Nanobody mutations against a copper-binding protein

The target is a copper-binding protein from Pseudomonadota, with this sequence: MTIRNNIILAGLAATCIYFSAATAHHSHGNYEMTEYTHLEGTVMELHWMNPHTWIYLEVQDGNEEAMVWALEGGSPGALLRGGWEPDTIEAGDEITVRCHRLKDDSNGCLLGFIALPGGEEKEFD

The starting nanobody, which is the first template, has this sequence: QLQLVESGGGLVQAGGSMRLSCAASRNIRFMEMGWHRQAPGKQRELVAKILNGRTDYADSVKGRFTISRDNTKNTVYLQMNSLKVEDTAVYYCAAQVAPLLSIYWGQGTQVTVSS

Co-folded model of the target and the binder:
């Protein structure tokens, strides 16, 4: 009555290999592509990562509680070719953007253009 | 790239407790973090998720499991109490970078509950 020899099977669980590719089904179909939404706010974080760069932007709407938006940008490679660098936009920066908001009105947006204070709009796709 | 590494799994007796950890390679404070599990021959299912202090749990684990996060360590935890044999599964950490989109997964950690 001593032994449950299922230890052998426990080691086999390592063969359940799941790749980190859940983002492979990423689609622009969830964004309202027929018009631009305009946001102005403070950069909270920038994630320079593949397959897309992400910006979390804090947007203050009058006296309402500030809301954090997740902004999808282009890939690091595409942005570098467009003249962006990982440190061009940093936490604390105030920016304005034109982007395509999620169709369900949640706080997600697909970036088209970003402007820094006093600067012209620049494509961030 | 966002990397998620689970730890803390293993063999535990029914009725016991276990705490899983998920370390993230980037700041996760604005992401919805979660735990999912996949038992042999079954589809992966949501166990728990957390965003801005709000939590949600699968009915099968309510009152027994607690998700929490420590943003200073970029780590998410799953405290599992009163474990049952049916809780046996590979447990995966998940991060959703943006609403409705972009779920990143860890490689998983095995939890085995023996009777």
């Amino acid at each position: 009555m001593t032994i449950r020899n299922n230890i052998i099977l426990a080691g086999l669980a390592a063969t359940c290999i799941y790749f980190s590719a859940a983002t492979a089904h990423h689609s622009h179909g969830n964004y309202e592509m027929t018009e631009y939404t305009h946001l102005e706010g403070t950069v909270m974080e920038l994630h320079w990562m593949n397959p897309h760069t992400w910006i979390y932007l804090e947007v203050q709407d009058g006296n309402e509680e500030a809301m954090v938006w997740a902004l999808e940008g282009g890939s690091p490679g595409a942005l570098l070719r467009g003249g962006w660098e990982p440190d061009t936009i940093e936490a604390g920066d105030e920016i304005t953007v034109r982007c395509h908001r999620l169709k369900d009105d949640s706080n997600g947006c697909l970036l088209g253009f970003i402007a820094l204070p006093g600067g012209e709009e620049k494509e961030f796709d | 790239q966002l990397q998620l590494v689970e730890s803390g799994g293993g063999l535990v007796q029914a009725g016991g407790s276990m705490r899983l950890s998920c370390a993230a390679s980037r700041n996760i404070r604005f992401m919805e973090m979660g735990w999912h599990r996949q038992a042999p021959g079954k589809q992966r299912e949501l166990v728990a998720k957390i965003l801005n202090g709000r939590t949600d749990y699968a009915d099968s684990v309510k009152g027994r499991f607690t998700i929490s996060r420590d943003n200073t360590k970029n780590t998410v935890y799953l405290q599992m109490n009163s474990l049952k044999v049916e809780d046996t599964a590979v447990y995966y950490c998940a991060a959703q970078v943006a609403p409705l989109l972009s779920i990143y997964w860890g490689q998983g950690t095995q939890v085995t509950v023996s009777s």

All structures and binding outcomes here are computed predictions, not measurements.

Problem. How does the nanobody fare with V97L+L100A, which lengthens one CDR3 side chain and shortens another?

Solution. The pair is predicted to be very harmful. In the template, Val97 rests against target Met49 and Trp54 and makes a backbone hydrogen bond to target Tyr56, while Leu100 meets target Asp104. The mutant has no reliable placement. Alanine may be too short to replace Leu100, though the two mutations cannot be judged separately.

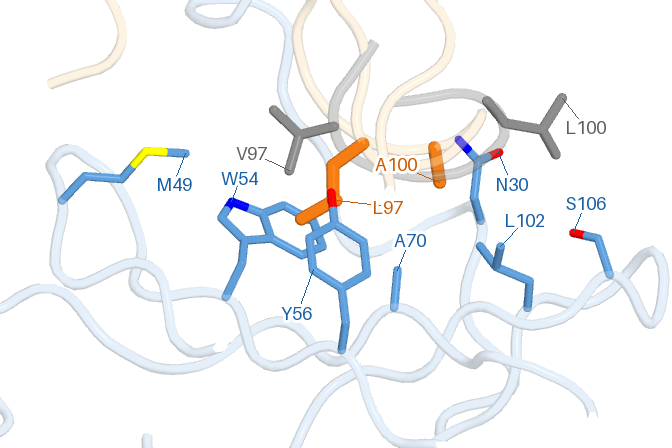
V97L+L100A near target Asn30, Met49, Trp54 and Tyr56, with old side chains in gray, new ones in orange and target residues in blue. The close-ups each come from a single predicted structure, whose polar contacts are dashed; the text follows the consensus of the predictions, so the two can differ.

Problem. What does I103L+Y104R do at the end of CDR3?

Solution. It is predicted to be strongly harmful. Binder Ile103 has no lasting contact, but Tyr104 lies against target Met49, and the mutant cannot be docked with confidence. Aromatic rings pair well with methionine, so trading the ring for a charged arginine is the likelier cause.

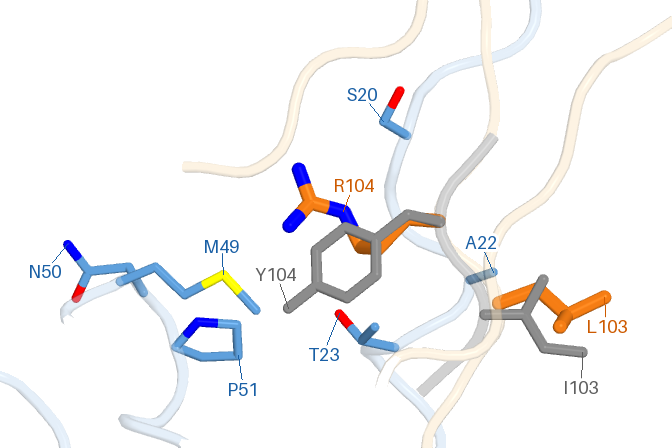
I103L+Y104R beside target Met49, Asn50 and Pro51.

Problem. F30M+I103H puts methionine in CDR1 and histidine in CDR3. What follows?

Solution. A very harmful effect is predicted. Binder Phe30 sits among target Met44, Glu45, Tyr56 and Val68, a largely nonpolar patch of strand residues, whereas Ile103 has no regular partner. The mutant's position is uncertain. A flexible methionine probably covers this patch less well than a flat ring, although the histidine may contribute.

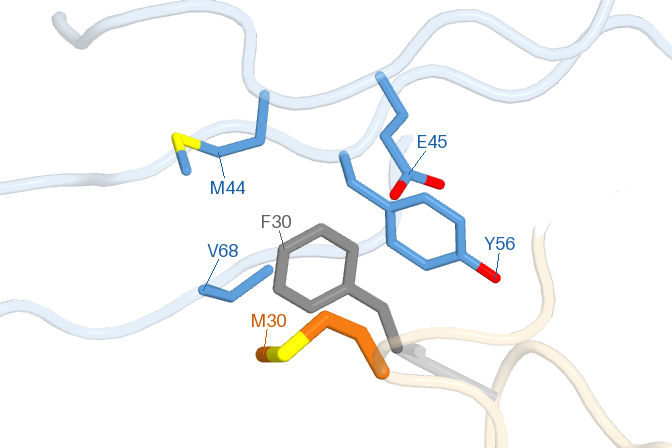
F30M among target Met44, Glu45, Tyr56 and Val68.

Problem. What happens when N27Y+L101W adds an aromatic residue to both CDR1 and CDR3?

Solution. These mutations are predicted to be highly harmful. The template's Asn27 touches target Glu45 and hydrogen bonds to it, and its Leu101 leans on target Tyr31. No dependable complex emerges afterward. Tyrosine may be unable to reproduce the short amide's bond, and tryptophan may need more room than is available.

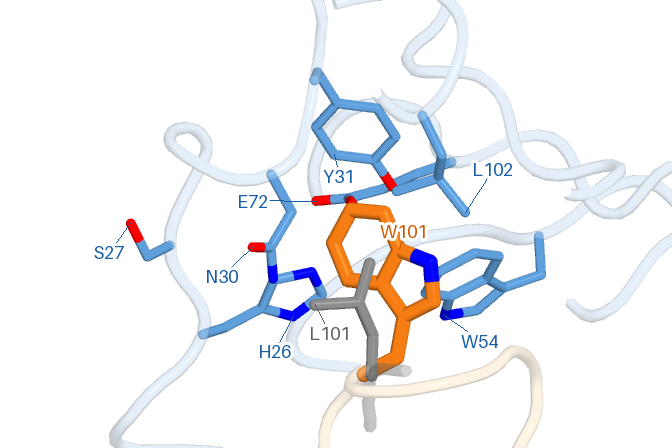
L101W with target His26, Tyr31 and Trp54 nearby.

Problem. How does R26M+V97W, again spanning CDR1 and CDR3, compare with the template?

Solution. The change is predicted to be severely harmful. Binder Arg26 hydrogen bonds to the backbone of target Trp48 and, like Val97, touches target Met49. The mutant's contacts cannot be assigned reliably. Methionine lacks arginine's side-chain donors, and tryptophan could crowd target Trp54 and Tyr56, so either might be responsible.

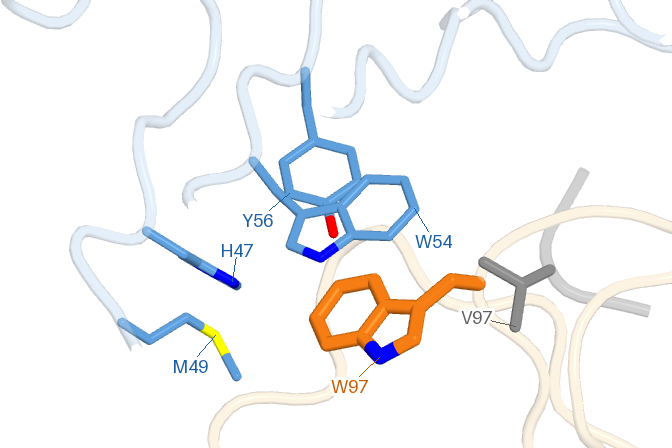
V97W beside target His47, Met49, Trp54 and Tyr56.

Problem. L101V+S102W shrinks one CDR3 residue and enlarges its neighbor. What is the effect?

Solution. The prediction is that it is very harmful. Before the change, binder Leu101 contacts target Tyr31 and binder Ser102 only grazes target Trp54; after it, the nanobody has no clear placement. Valine has less reach than leucine, and a bulky indole may not fit where serine sits.

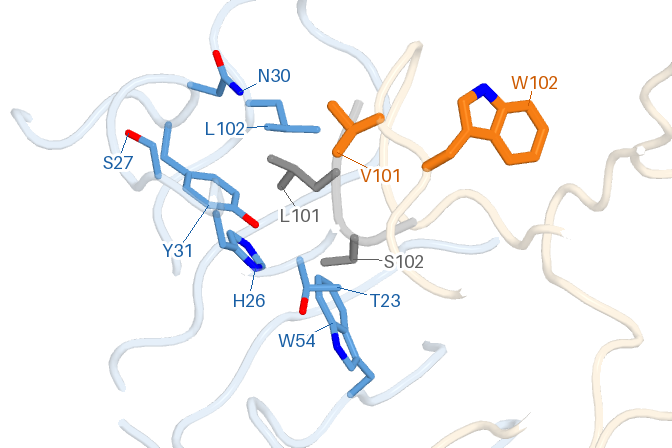
L101V+S102W near target His26, Tyr31 and Trp54.

Problem. What comes of V97L+L100G, which introduces a glycine into CDR3?

Solution. This combination is predicted to be strongly harmful. Val97's contacts with target Met49, Trp54 and Tyr56 cannot be traced in the poorly defined complex. Glycine removes the side chain that meets target Asp104 and loosens the backbone. As with V97L+L100A, position 100 is cut back, so leucine at 97 cannot be judged alone.

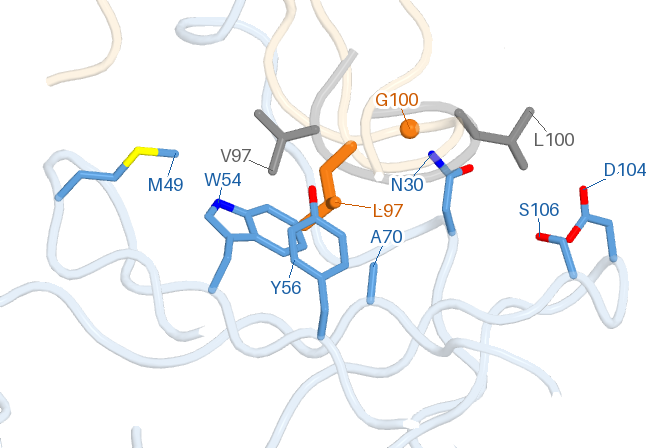
V97L+L100G with target Met49, Trp54, Tyr56 and Asp104.

Problem. R29K+I103P exchanges basic residues in CDR1 and puts proline in CDR3. How does it fare?

Solution. It is predicted to be helpful, and this mutant becomes the template. Binder Arg29 forms a salt bridge with target Glu45, while Lys29 has no stable contact, and neither does isoleucine or proline at 103. Elsewhere, Leu100 gains target Asn30, Val97 loses target Met49, and Leu101 loses target Tyr31. These contacts do not explain the gain. Proline may steady the loop in a useful shape, but its effect is not isolated.

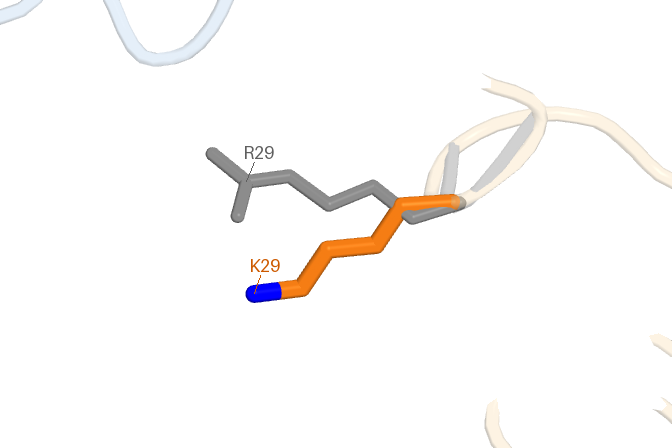
R29K, with no target residue close enough to be drawn.

Problem. With Lys29 and Pro103 in place, what does F30L+L100G do?

Solution. The two mutations are predicted to be very harmful together. Binder Phe30 covers target Met44, Glu45, Tyr56 and Val68, and Leu100 now touches target Asn30 and Asp104. The mutant settles into no trustworthy arrangement, plausibly because both loops give up packing surface at once.

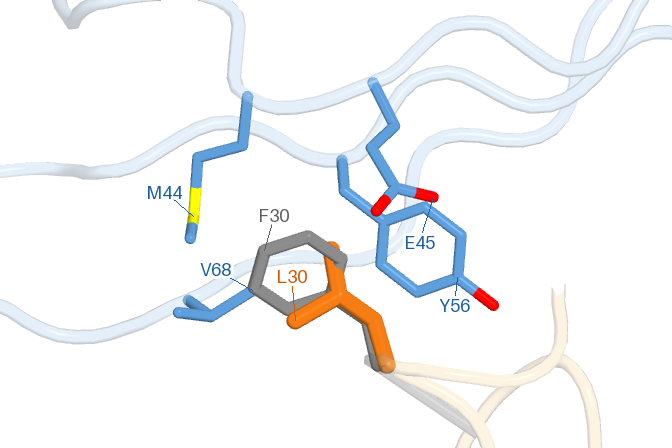
F30L facing target Met44, Glu45, Tyr56 and Val68.

Problem. What is the result of F30I+S102L, which places branched aliphatic residues in CDR1 and CDR3?

Solution. A highly harmful result is predicted. Binder Ser102 merely brushes target His25 in this template, whereas Phe30 occupies the patch around target Tyr56. The mutant's placement is unresolved. Isoleucine is nonpolar but not flat, suggesting that shape matters at 30, though leucine at 102 could also interfere.

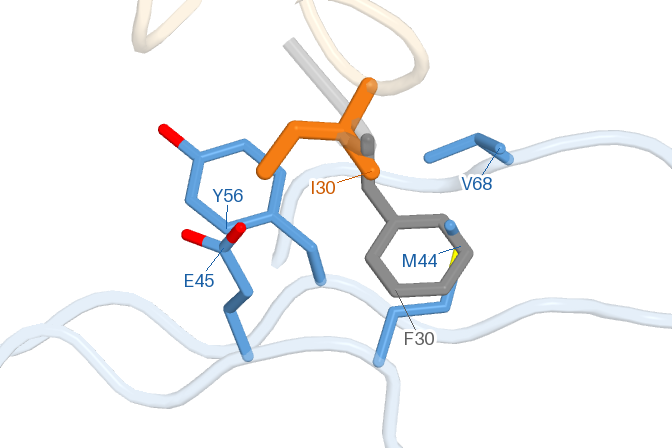
F30I next to target Met44, Glu45, Tyr56 and Val68.

Problem. How does the template respond to P99A+S102W in CDR3?

Solution. This pair is predicted to be severely harmful. Binder Pro99 nestles against Leu102 and Ser106 in a target loop, and the mutant lacks a convincing fit. Alanine gives up proline's ring and its backbone restraint. Tryptophan, replacing a serine that scarcely reaches target His25, may also be too large.

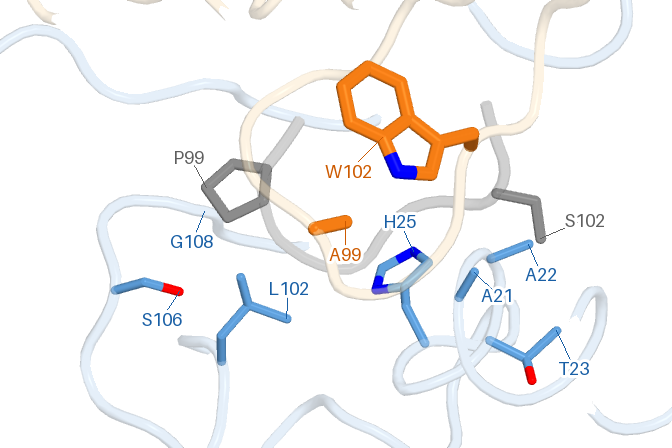
P99A+S102W near target His25, Leu102 and Ser106.

Problem. V97T+L100V adds a hydroxyl to CDR3 and trims a side chain. What happens?

Solution. Though chemically modest, the change is predicted to be very harmful. Val97 contacts target Trp54 and bonds through its backbone to target Tyr56, while Leu100 reaches target Asn30 and Asp104. None of this can be confirmed in the mutant. Threonine may be too polar beside the indole, or valine too short at 100.

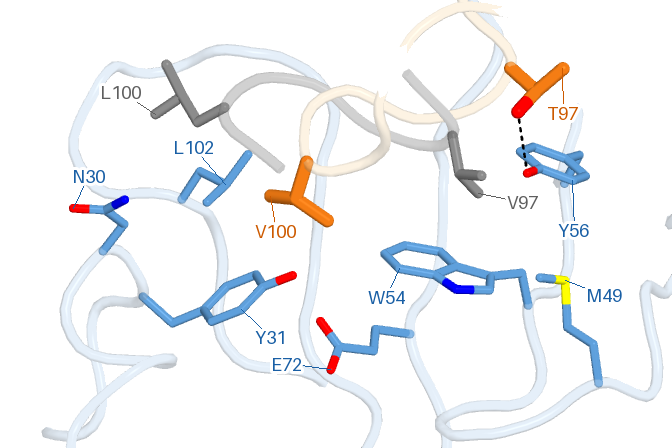
V97T+L100V with target Asn30, Trp54 and Tyr56.

Problem. What does F30I+A98G do across CDR1 and CDR3?

Solution. It is predicted to be strongly harmful. The mutant, which cannot be positioned reliably, lacks both the ring that meets target Met44, Glu45, Tyr56 and Val68 and the Ala98 methyl beside target Trp54. Another poor result with F30I casts suspicion on that mutation, but glycine's flexibility could matter too.

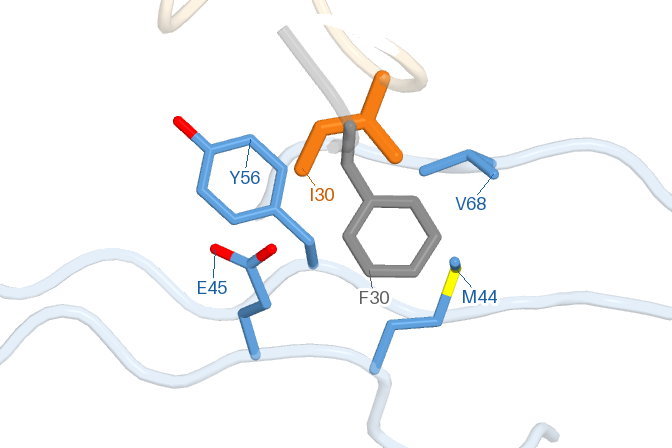
F30I alongside target Met44, Glu45, Tyr56 and Val68.

Problem. V97L+S102P lengthens one CDR3 side chain and replaces a serine with proline. What follows?

Solution. The pair is predicted to be helpful, and both mutations join Lys29 and Pro103 in the template. Leu97 keeps valine's contact with target Trp54 and its backbone hydrogen bond to target Tyr56. Binder Pro102 rests against His26 in a target helix, where serine only skims target His25. That contact and a stiffer loop may explain the gain. Leucine can evidently be accommodated at 97, so its earlier poor results may reflect the shortened residue 100 or the different template.

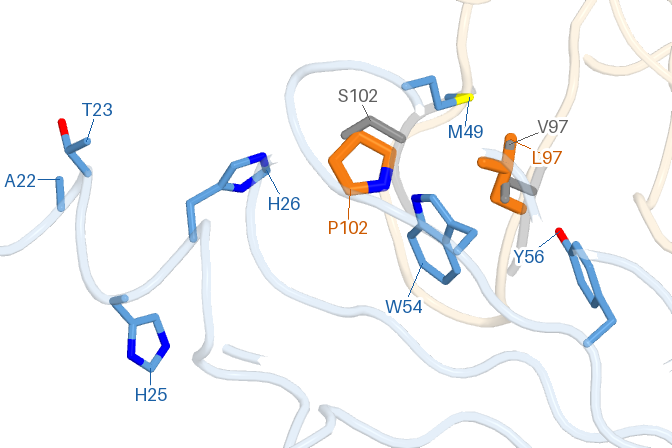
V97L+S102P near target His25, His26, Trp54 and Tyr56.

Problem. On this template, what is the effect of N27Q+F30V in CDR1?

Solution. The effect is predicted to be very harmful. Binder Asn27 and Phe30 both touch target Glu45, the former also through a hydrogen bond, and the mutant has no well-defined interface. Glutamine's extra carbon may misplace the amide, while valine probably cannot span target Met44, Tyr56 and Val68.

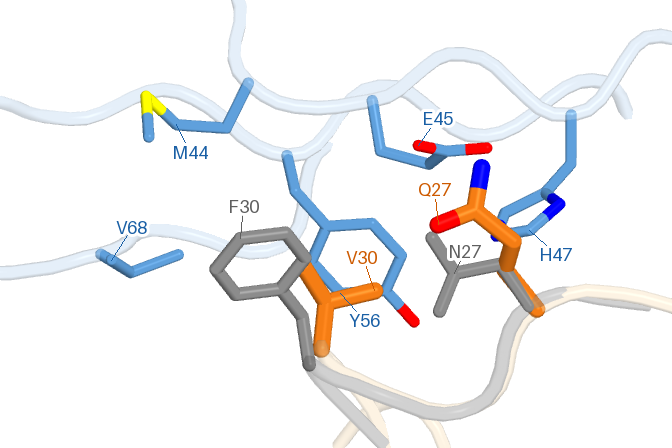
N27Q+F30V beside target Met44, Glu45, Tyr56 and Val68.

Problem. How does N27Y+L97V fare, with tyrosine in CDR1 and valine restored in CDR3?

Solution. Together they are predicted to be highly harmful. Asn27's bond to target Glu45 and Leu97's contacts with target Trp54 and Tyr56 give way to an uncertain placement. Valine makes those same contacts in earlier templates, so N27Y is the stronger suspect.

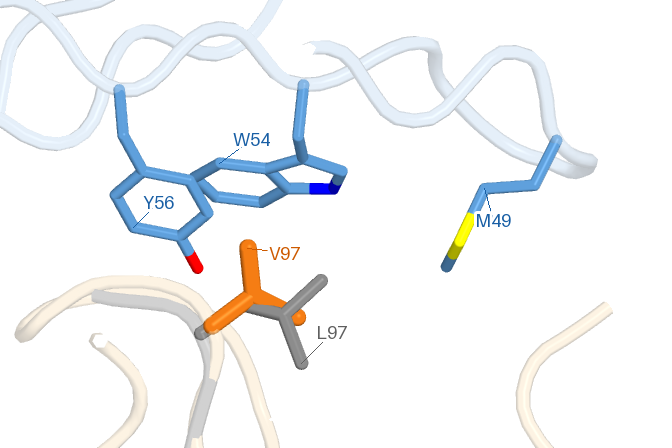
L97V with target Met49, Trp54 and Tyr56.

Problem. What happens when A98M+P99T replaces two adjacent CDR3 residues?

Solution. A severely harmful outcome is predicted. Binder Ala98 lies against target Trp54, and Pro99 against target Leu102 and Ser106, but the mutant finds no credible fit. Methionine may overfill a space suited to a methyl group, and threonine makes position 99 more polar and less constrained.

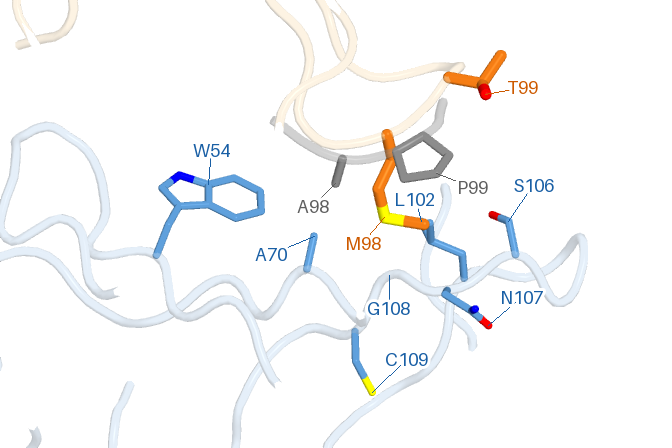
A98M+P99T near target Trp54, Leu102 and Ser106.

Problem. What does P99L+Y104H do in CDR3?

Solution. It is predicted to be very harmful. The template sets Pro99 against target Leu102 and Ser106, and Tyr104 against target Met49; the mutant's contacts are unclear. Leucine cannot restrain the backbone as proline does, and histidine offers methionine a smaller, more polar ring. Either could account for the loss.

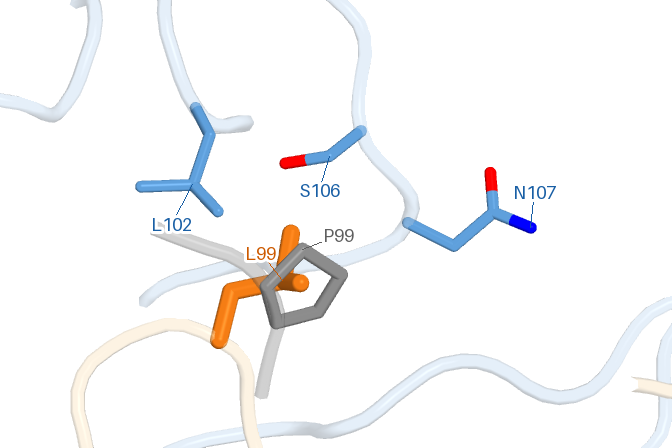
P99L beside target Leu102, Ser106 and Asn107.

Problem. L100F+L101A enlarges one CDR3 leucine and shortens the next. What is the result?

Solution. The mutations are predicted to be strongly harmful. In the template, Leu100 touches target Asn30 and Asp104 and makes a backbone hydrogen bond to that asparagine, while Leu101 lies on target Trp54. The mutant docks differently: Phe100 only grazes target Trp54, and Ala101 meets target Trp54 and Tyr56. These contacts apparently do not make up for those lost at position 100.

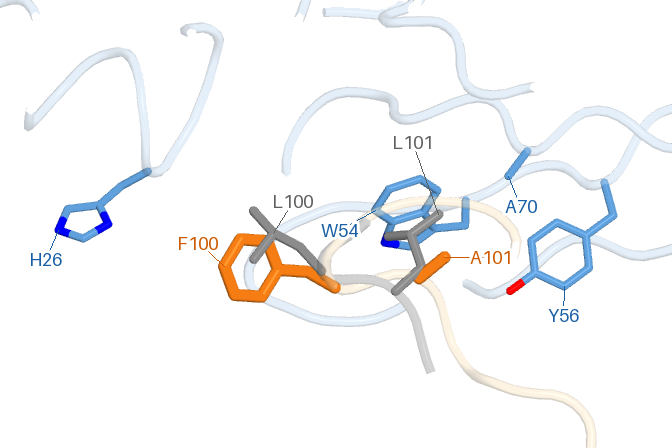
L100F+L101A with target His26, Trp54, Tyr56 and Ala70.

The best design overall carries R29K+V97L+S102P+P103 as its changed positions, the proline at 103 coming from I103P. Together the mutations are predicted to be very helpful relative to the start, and the interface is modelled with moderate confidence.

Its sequence is: QLQLVESGGGLVQAGGSMRLSCAASRNIKFMEMGWHRQAPGKQRELVAKILNGRTDYADSVKGRFTISRDNTKNTVYLQMNSLKVEDTAVYYCAAQLAPLLPPYWGQGTQVTVSS

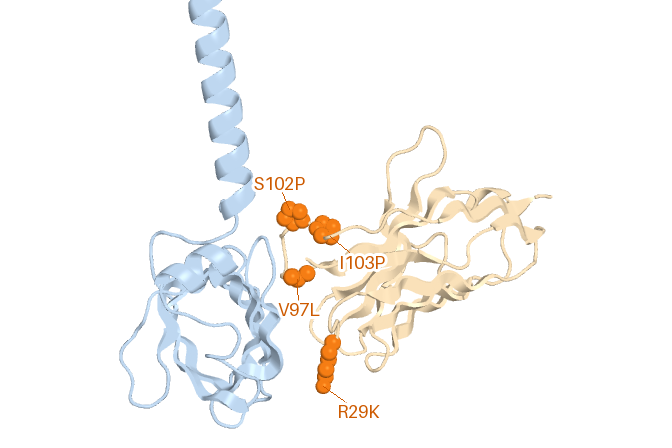
The whole final complex, with the target in pale blue, the binder in pale orange and the side chains that differ from the start as orange spheres.

The predictions favor a binder that engages this target through both CDR1 and CDR3, although mutations come in pairs and each single preference is an inference. In CDR1, they favor the flat ring of Phe30 on target Met44, Glu45, Tyr56 and Val68, and the short amide of Asn27 at target Glu45. Binder Arg26 bonds to the backbone of target Trp48 and lies along target His47 and Met49, with binder Met31 also touching that histidine. A salt bridge from binder position 29 appears dispensable.

In CDR3, they favor aliphatic Leu97, small Ala98 and Leu101 around target Trp54, with a backbone hydrogen bond from 97 to target Tyr56. They also favor Pro99 against target Leu102 and Ser106, Leu100 at target Asn30 and Asp104, and Tyr104 on target Met49. Prolines suit binder positions 102 and 103, the first meeting target His26 and both perhaps stiffening the loop. The predictions weigh against nonaromatic residues at binder position 30, larger ones at 27, tryptophan at 97, 101 or 102, resizing Ala98 or Leu100, and replacing Pro99 or Tyr104.